# Editing a minibinder against a PemK/MazF family toxin

The target was a bacterial type II toxin-antitoxin system PemK/MazF family toxin.

Target sequence: MFGEVFICQFPFTSGTGSKIRPALVLFDLQQDAVICRVTSVSRTGMLDVTLHDWQAAGLLKPSVARLDRLVTAEKTIFLRRLGVLSATDLAAVRQAWNQHMTL

Starting binder sequence: SLNRTPGELMGEMMELFREPGIPPEVSAWVTRKVEAKRGDPEAMRREAAFYVMVLRAIDEDEREQ

Here is the predicted structure of the unmutated complex.
Amino acid sequence: MFGEVFICQFPFTSGTGSKIRPALVLFDLQQDAVICRVTSVSRTGMLDVTLHDWQAAGLLKPSVARLDRLVTAEKTIFLRRLGVLSATDLAAVRQAWNQHMTL
Amino acid sequence: SLNRTPGELMGEMMELFREPGIPPEVSAWVTRKVEAKRGDPEAMRREAAFYVMVLRAIDEDEREQ
């Protein structure tokens, strides 16, 4: 499940309504997953990973994975699988995670 | 919504594809995926509704930035 891209339905913190977003799975916790937000908005921060092969992953526009928008969520929010990141993009995600997401 | 025909949803998709940043090959590819369901109106409607939902989500995300 690591590297798979889903369309997810995130409930608002208010408890009413939801927002639909693509997300990248980072860790599969069986009933839950750790995911990060995927956006088409141009971003170049340390925790922003450009997805070069976005179309092959099933995304509709050039996209960025945001490692600082991290969520642990039940897999019930997963609406539909878009695809999986290329090996090159997975390596970039892994490298950014290992370099910056350390205590 | 559920009251929308496949043709109405296709029209909405085409409007959303006019947004800057959606490559023409992507819009053609999505259109082909929806049209591949032509023999099953309910499947066609569901597929079109899915892409409308995704396109609207992208548009909303970009406006929030």

All structures and binding effects described here were predicted by computation, and none was measured.

## L55E

The L55E variant was predicted to bind much more weakly than its parent, the starting design. In the binder's third helix, L55 had rested against target L60, and with glutamate there, no reliable binding arrangement emerged. A charge was probably costly beside that nonpolar side chain.

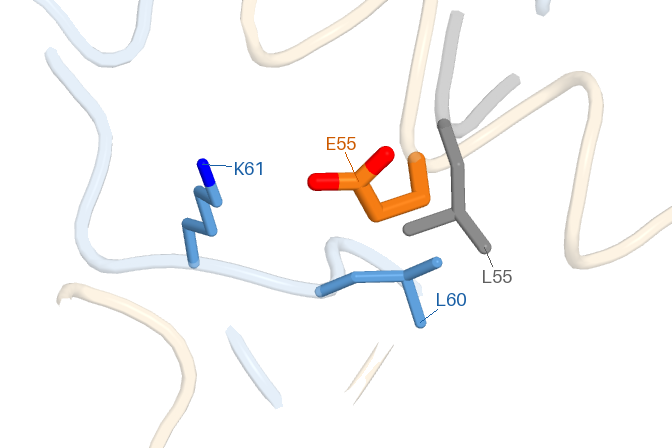
L55E near target L60 and K61, with the old side chain gray, the new one orange and target residues blue. Dashes in these pictures mark polar contacts in a single prediction; the text goes by what most predictions agree on, which may be fewer bonds.

## A57G

Predicted binding was also much weaker with A57G. The third-helix alanine had packed against target I20, which glycine only grazed. The binder shifted, gaining contacts through its I58 but losing others with target T39, L60 and L79. Removing the methyl group may have loosened both the packing and the helix.

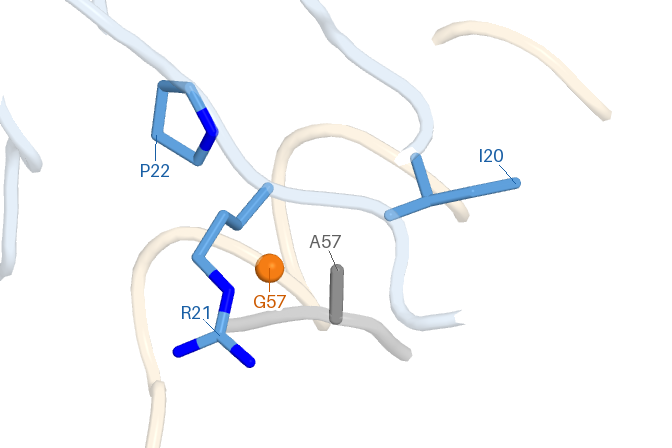
A57G with target I20, R21 and P22.

## Q65I

With Q65I at its C-terminus, the binder was predicted to bind more weakly. Glutamine had lain against target V41, whereas isoleucine found no lasting partner. The binder moved, and hydrogen bonds from its D61 and E62 to target T39 and S40 disappeared, losses that apparently outweighed new contacts elsewhere.

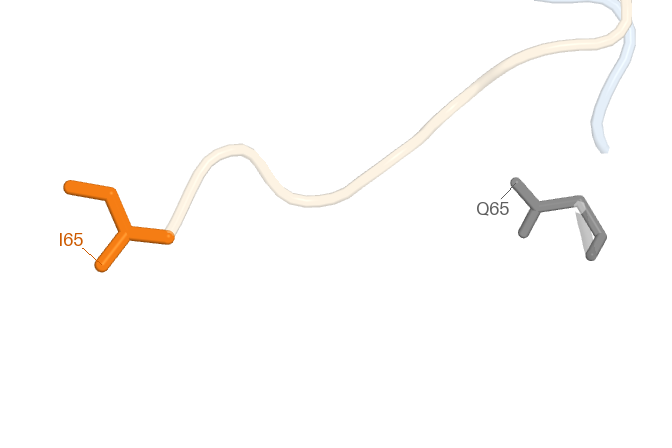
Q65I, with the old binder superimposed on the new pose.

## W29R

W29R, in the second helix, gave a variant predicted to bind more tightly. Tryptophan had only brushed target L60, and arginine only brushed target Q55, although binder V26 gained packing against that glutamine. These modest changes did not clearly explain the gain. The variant became the parent.

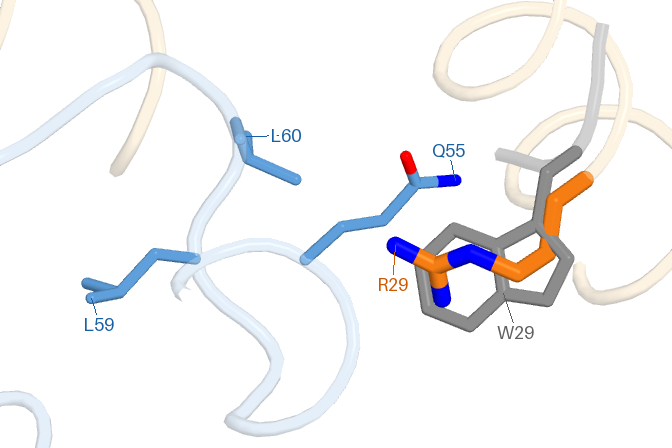
W29R beside target Q55, L59 and L60.

## Y51L

The Y51L variant was predicted to bind far more weakly than this new parent. Tyrosine had reached from the third helix to target L60, but leucine kept no stable contact. Hydrophobic character alone seemed insufficient without the reach of the aromatic ring.

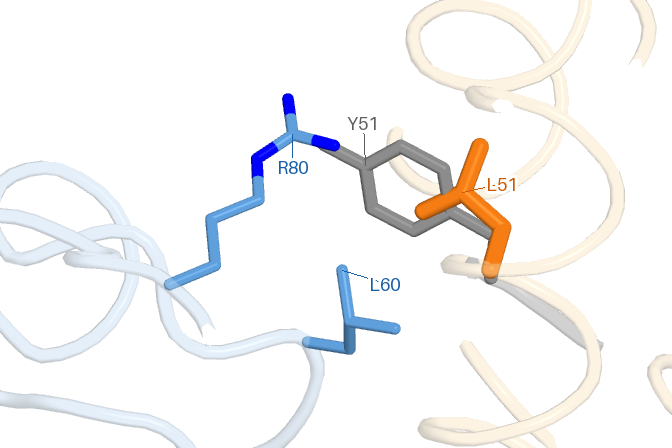
Y51L with target L60 and R80.

## D61E

Lengthening a third-helix acid by D61E was predicted to make the binder bind more tightly. Glutamate kept aspartate's salt bridge to target R21 and hydrogen bond to target T39, and added packing against both residues and target V41. Binder E60 also gained a salt bridge to target R21. The extra methylene probably improved the fit while preserving the charge. The edit joined W29R in the parent.

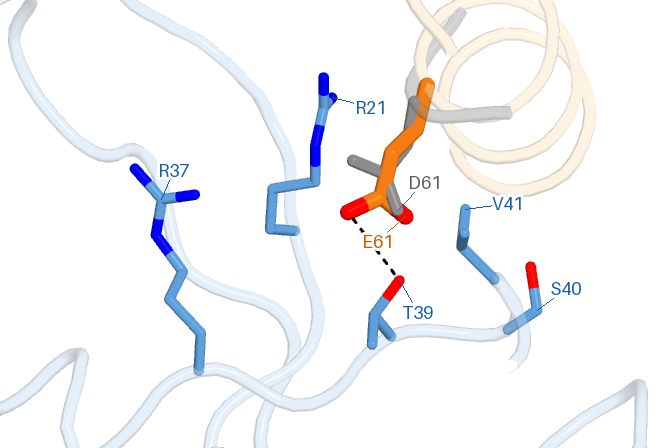
D61E among target R21, R37, T39, S40 and V41.

## A57L

The A57L variant was expected to bind more weakly. Leucine retained alanine's contact with target I20 and reached target P22, but binder M53 lost target L79, and binder E61 traded its salt bridge with target R21 for one with target R37. Taken with the glycine result, this suggested a space best suited to alanine's size.

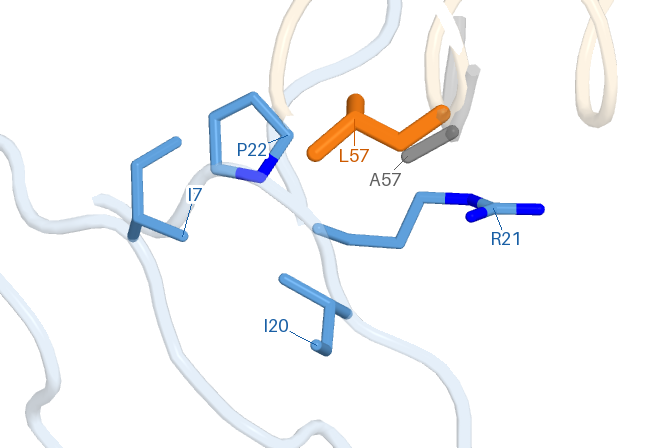
A57L with target I7, I20, R21 and P22.

## I58L

I58L produced a variant predicted to bind much more weakly. The third-helix isoleucine had packed against target L60 and K61. Leucine met target P22 and K61 and hydrogen-bonded through its backbone to target S40. The binder shifted and, despite other new contacts, its E60 and E61 lost their salt bridges to target R21. The position of the side-chain branch apparently mattered to how the helix sat.

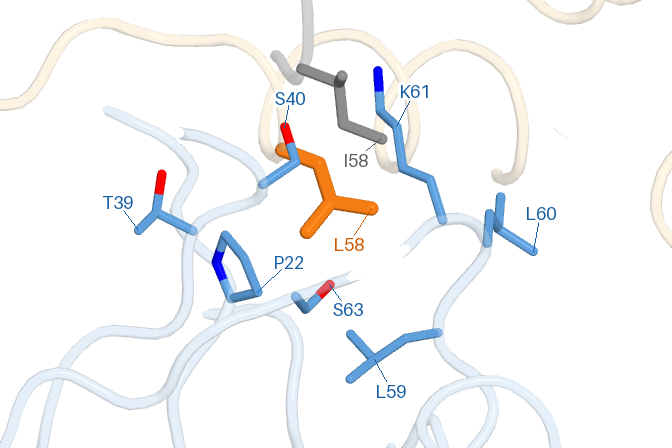
I58L among target residues including P22, S40, L60 and K61.

## L55P

With L55P, the binder was predicted to bind far more weakly. Leucine's packing against target L60 gave way to a complex that could not be modelled with confidence. Proline probably disrupted the helix and, like glutamate earlier, removed a useful hydrophobic contact.

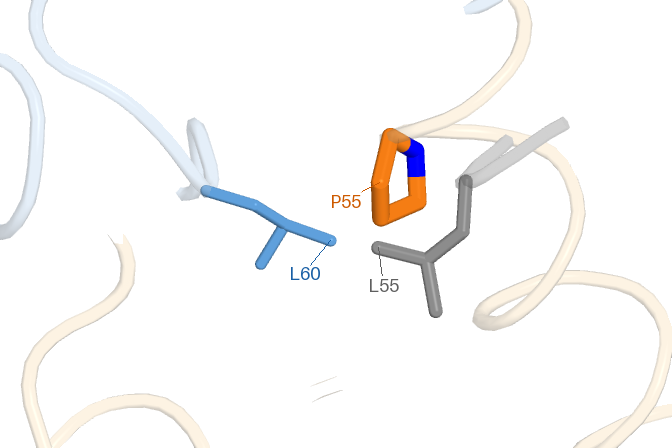
L55P beside target L60.

## E61N

The E61N variant was computed to bind more weakly. Asparagine still touched target R21 and made hydrogen bonds to target K19 and the backbone of target I20. However, the hydrogen bond to target T39 was gone, as were the salt bridges from binder positions 60 and 61 to target R21. Neutral hydrogen bonds seemed an incomplete substitute for charge pairing.

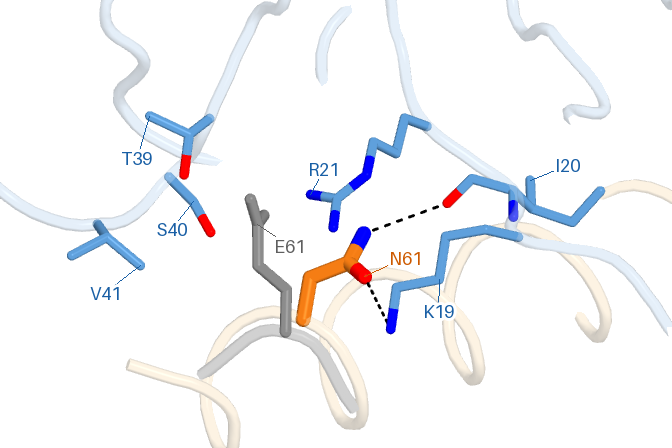
E61N with target residues including K19, I20, R21 and T39.

## F50E

Much weaker binding was predicted for F50E. The third-helix phenylalanine had nestled against target I7, R80 and L82, while glutamate touched only the arginine. Despite that nearby positive charge, the patch appeared to need a broad nonpolar partner.

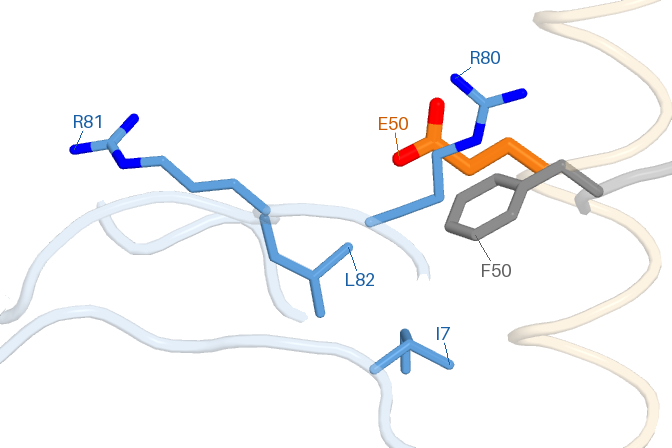
F50E near target I7, R80, R81 and L82.

## E61K

The charge-reversed E61K variant was predicted to bind much more weakly. Lysine gave up glutamate's interactions with target R21 and T39 and scarcely reached target V41. The binder shifted, and its E62 lost hold of target S40 and K61. A positive side chain was probably unwelcome in this basic region.

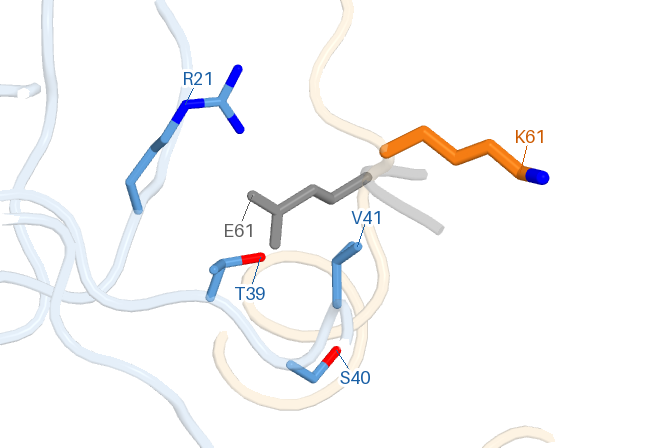
E61K with target R21, T39, S40 and V41.

## I58V

Shortening a side chain by I58V left the binder predicted to bind far more weakly. Where isoleucine had packed against target L60 and K61, valine only skimmed target S40 and K61. Valine preserved the branching and leucine the volume, so the site seemed to require both.

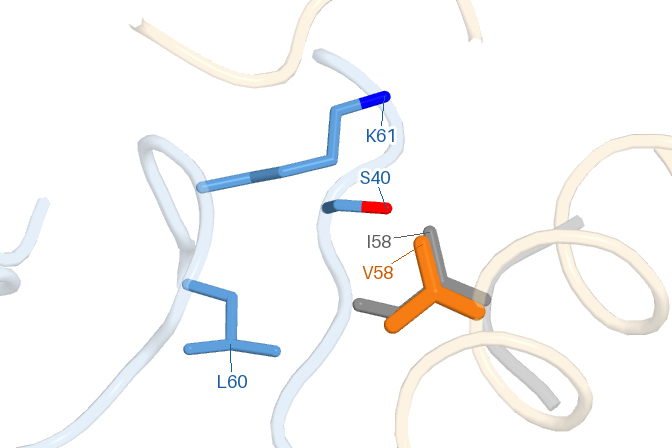
I58V beside target S40, L60 and K61.

## G21E

The G21E variant, edited in the loop after the first helix, was predicted to bind more weakly. Glutamate packed against target K61, which glycine had hardly touched, but binder E60 and E61 lost their salt bridges to target R21. The local contact did not explain the result; the loop may have depended on glycine's flexibility.

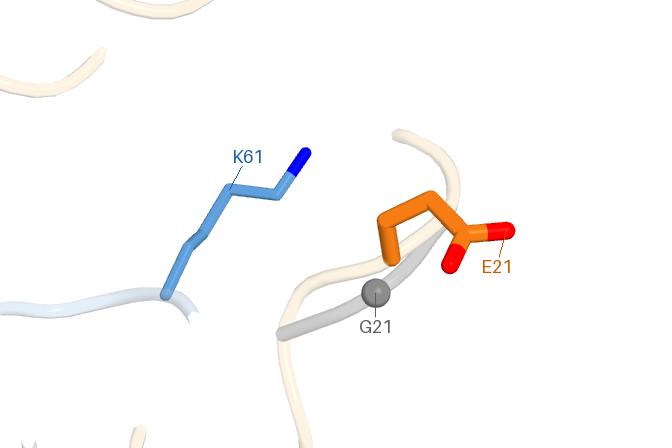
G21E next to target K61.

## I22E

In the same loop, I22E yielded a variant expected to bind much more weakly. Isoleucine had leaned on target K61, whereas glutamate made only glancing contact despite its opposite charge. Binder I58 also lost its packing against target L60. The target lysine probably served here as a packing surface, through its hydrocarbon stem.

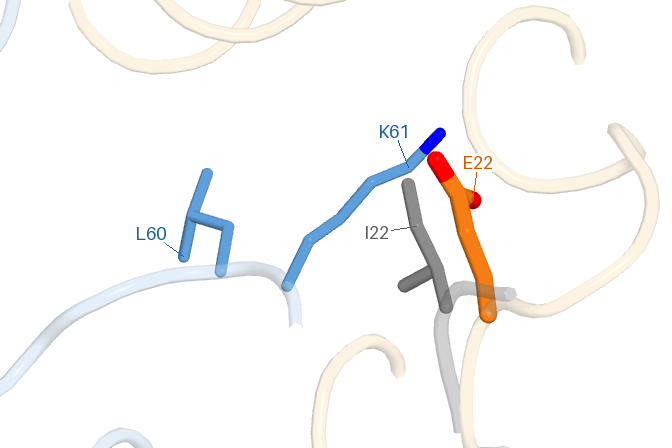
I22E with target L60 and K61.

## E64W

After E64W, at the end of the third helix, the binder was predicted to bind more weakly. Glutamate had formed salt bridges with target K19 and R21, while tryptophan made no persistent contact. Added bulk apparently could not replace the charge.

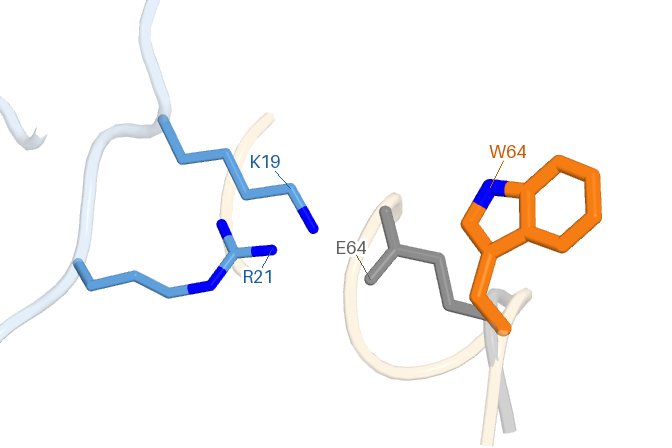
E64W near target K19 and R21.

## P20L

The P20L variant was predicted to bind more tightly. At this position, at the end of the first helix, proline and leucine made the same backbone hydrogen bond to target K61, so the contacts left the gain unexplained. The edit was carried forward with W29R and D61E.

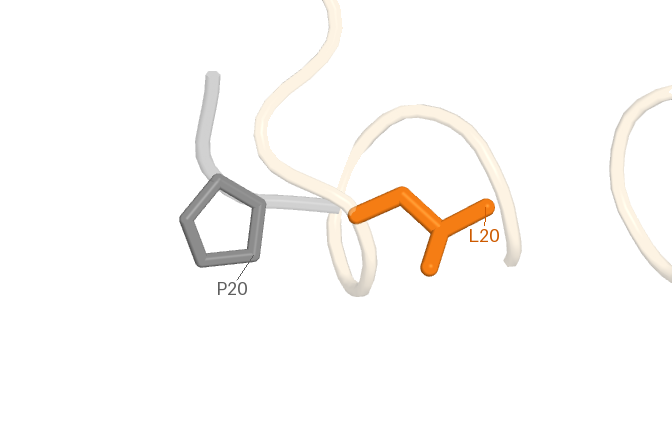
P20L, with the old binder overlaid on the new pose.

## E61K with P20L

On the updated parent, E61K again gave a variant predicted to bind far more weakly. Lysine kept the packing against target V41 but lost glutamate's salt bridge and hydrogen bond, and its charge lay close to target R21 and R37. Repulsion would fit the whole series at this position, in which acids fared best, asparagine worse and lysine worst.

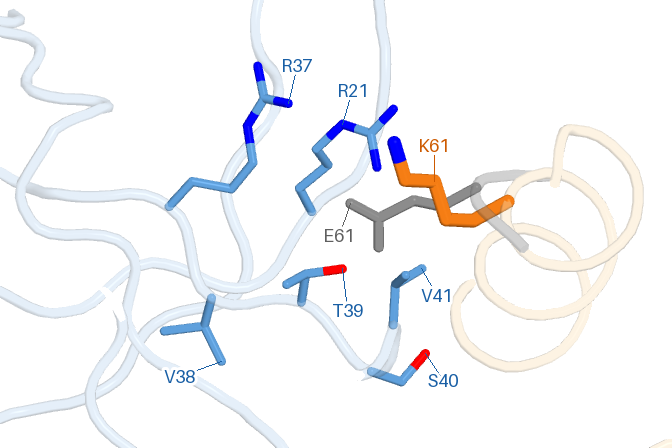
E61K among target residues including R21, R37, T39 and V41.

## F50W

The F50W variant was predicted to bind about as tightly as the parent. Tryptophan kept phenylalanine's contacts with target I7 and R80 and exchanged target L82 for target L79, which binder M53 no longer packed against. Either aromatic ring seemed able to cover the patch, and the parent retained F50.

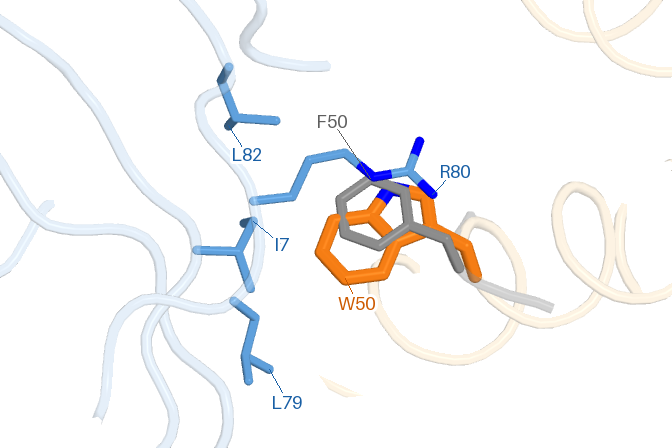
F50W with target I7, L79, R80 and L82.

## P20L, W29R and D61E together

The best design carried P20L, W29R and D61E. It was predicted to bind much more tightly than the starting design, through a confidently modelled interface.

Final binder sequence: SLNRTPGELMGEMMELFRELGIPPEVSARVTRKVEAKRGDPEAMRREAAFYVMVLRAIDEEEREQ

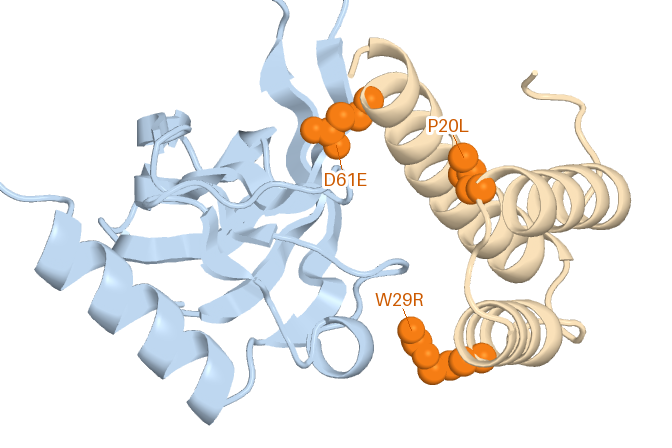
The whole final complex, with the target pale blue, the binder pale orange and the side chains from P20L, W29R and D61E as orange spheres.

The predictions favored a closely fitted hydrophobic face on the binder's third helix. This meant an aromatic ring at position 50 against target I7 and R80, alanine at 57 against target I20, and binder Y51, L55 and I58 around target L60. In the binder's loop, they favored glycine at 21 and nonpolar I22 against target K61. Binder L20 and R29 were also preferred, for less clear reasons.

Toward the binder's C-terminus, the predictions favored acids facing the target's basic residues, especially glutamate at 61 for target R21 and T39, and at 64 for target K19 and R21. They argued against removing or reversing those charges, putting acids or proline in the hydrophobic face, and changing side-chain size or branching at binder positions 51, 57 and 58.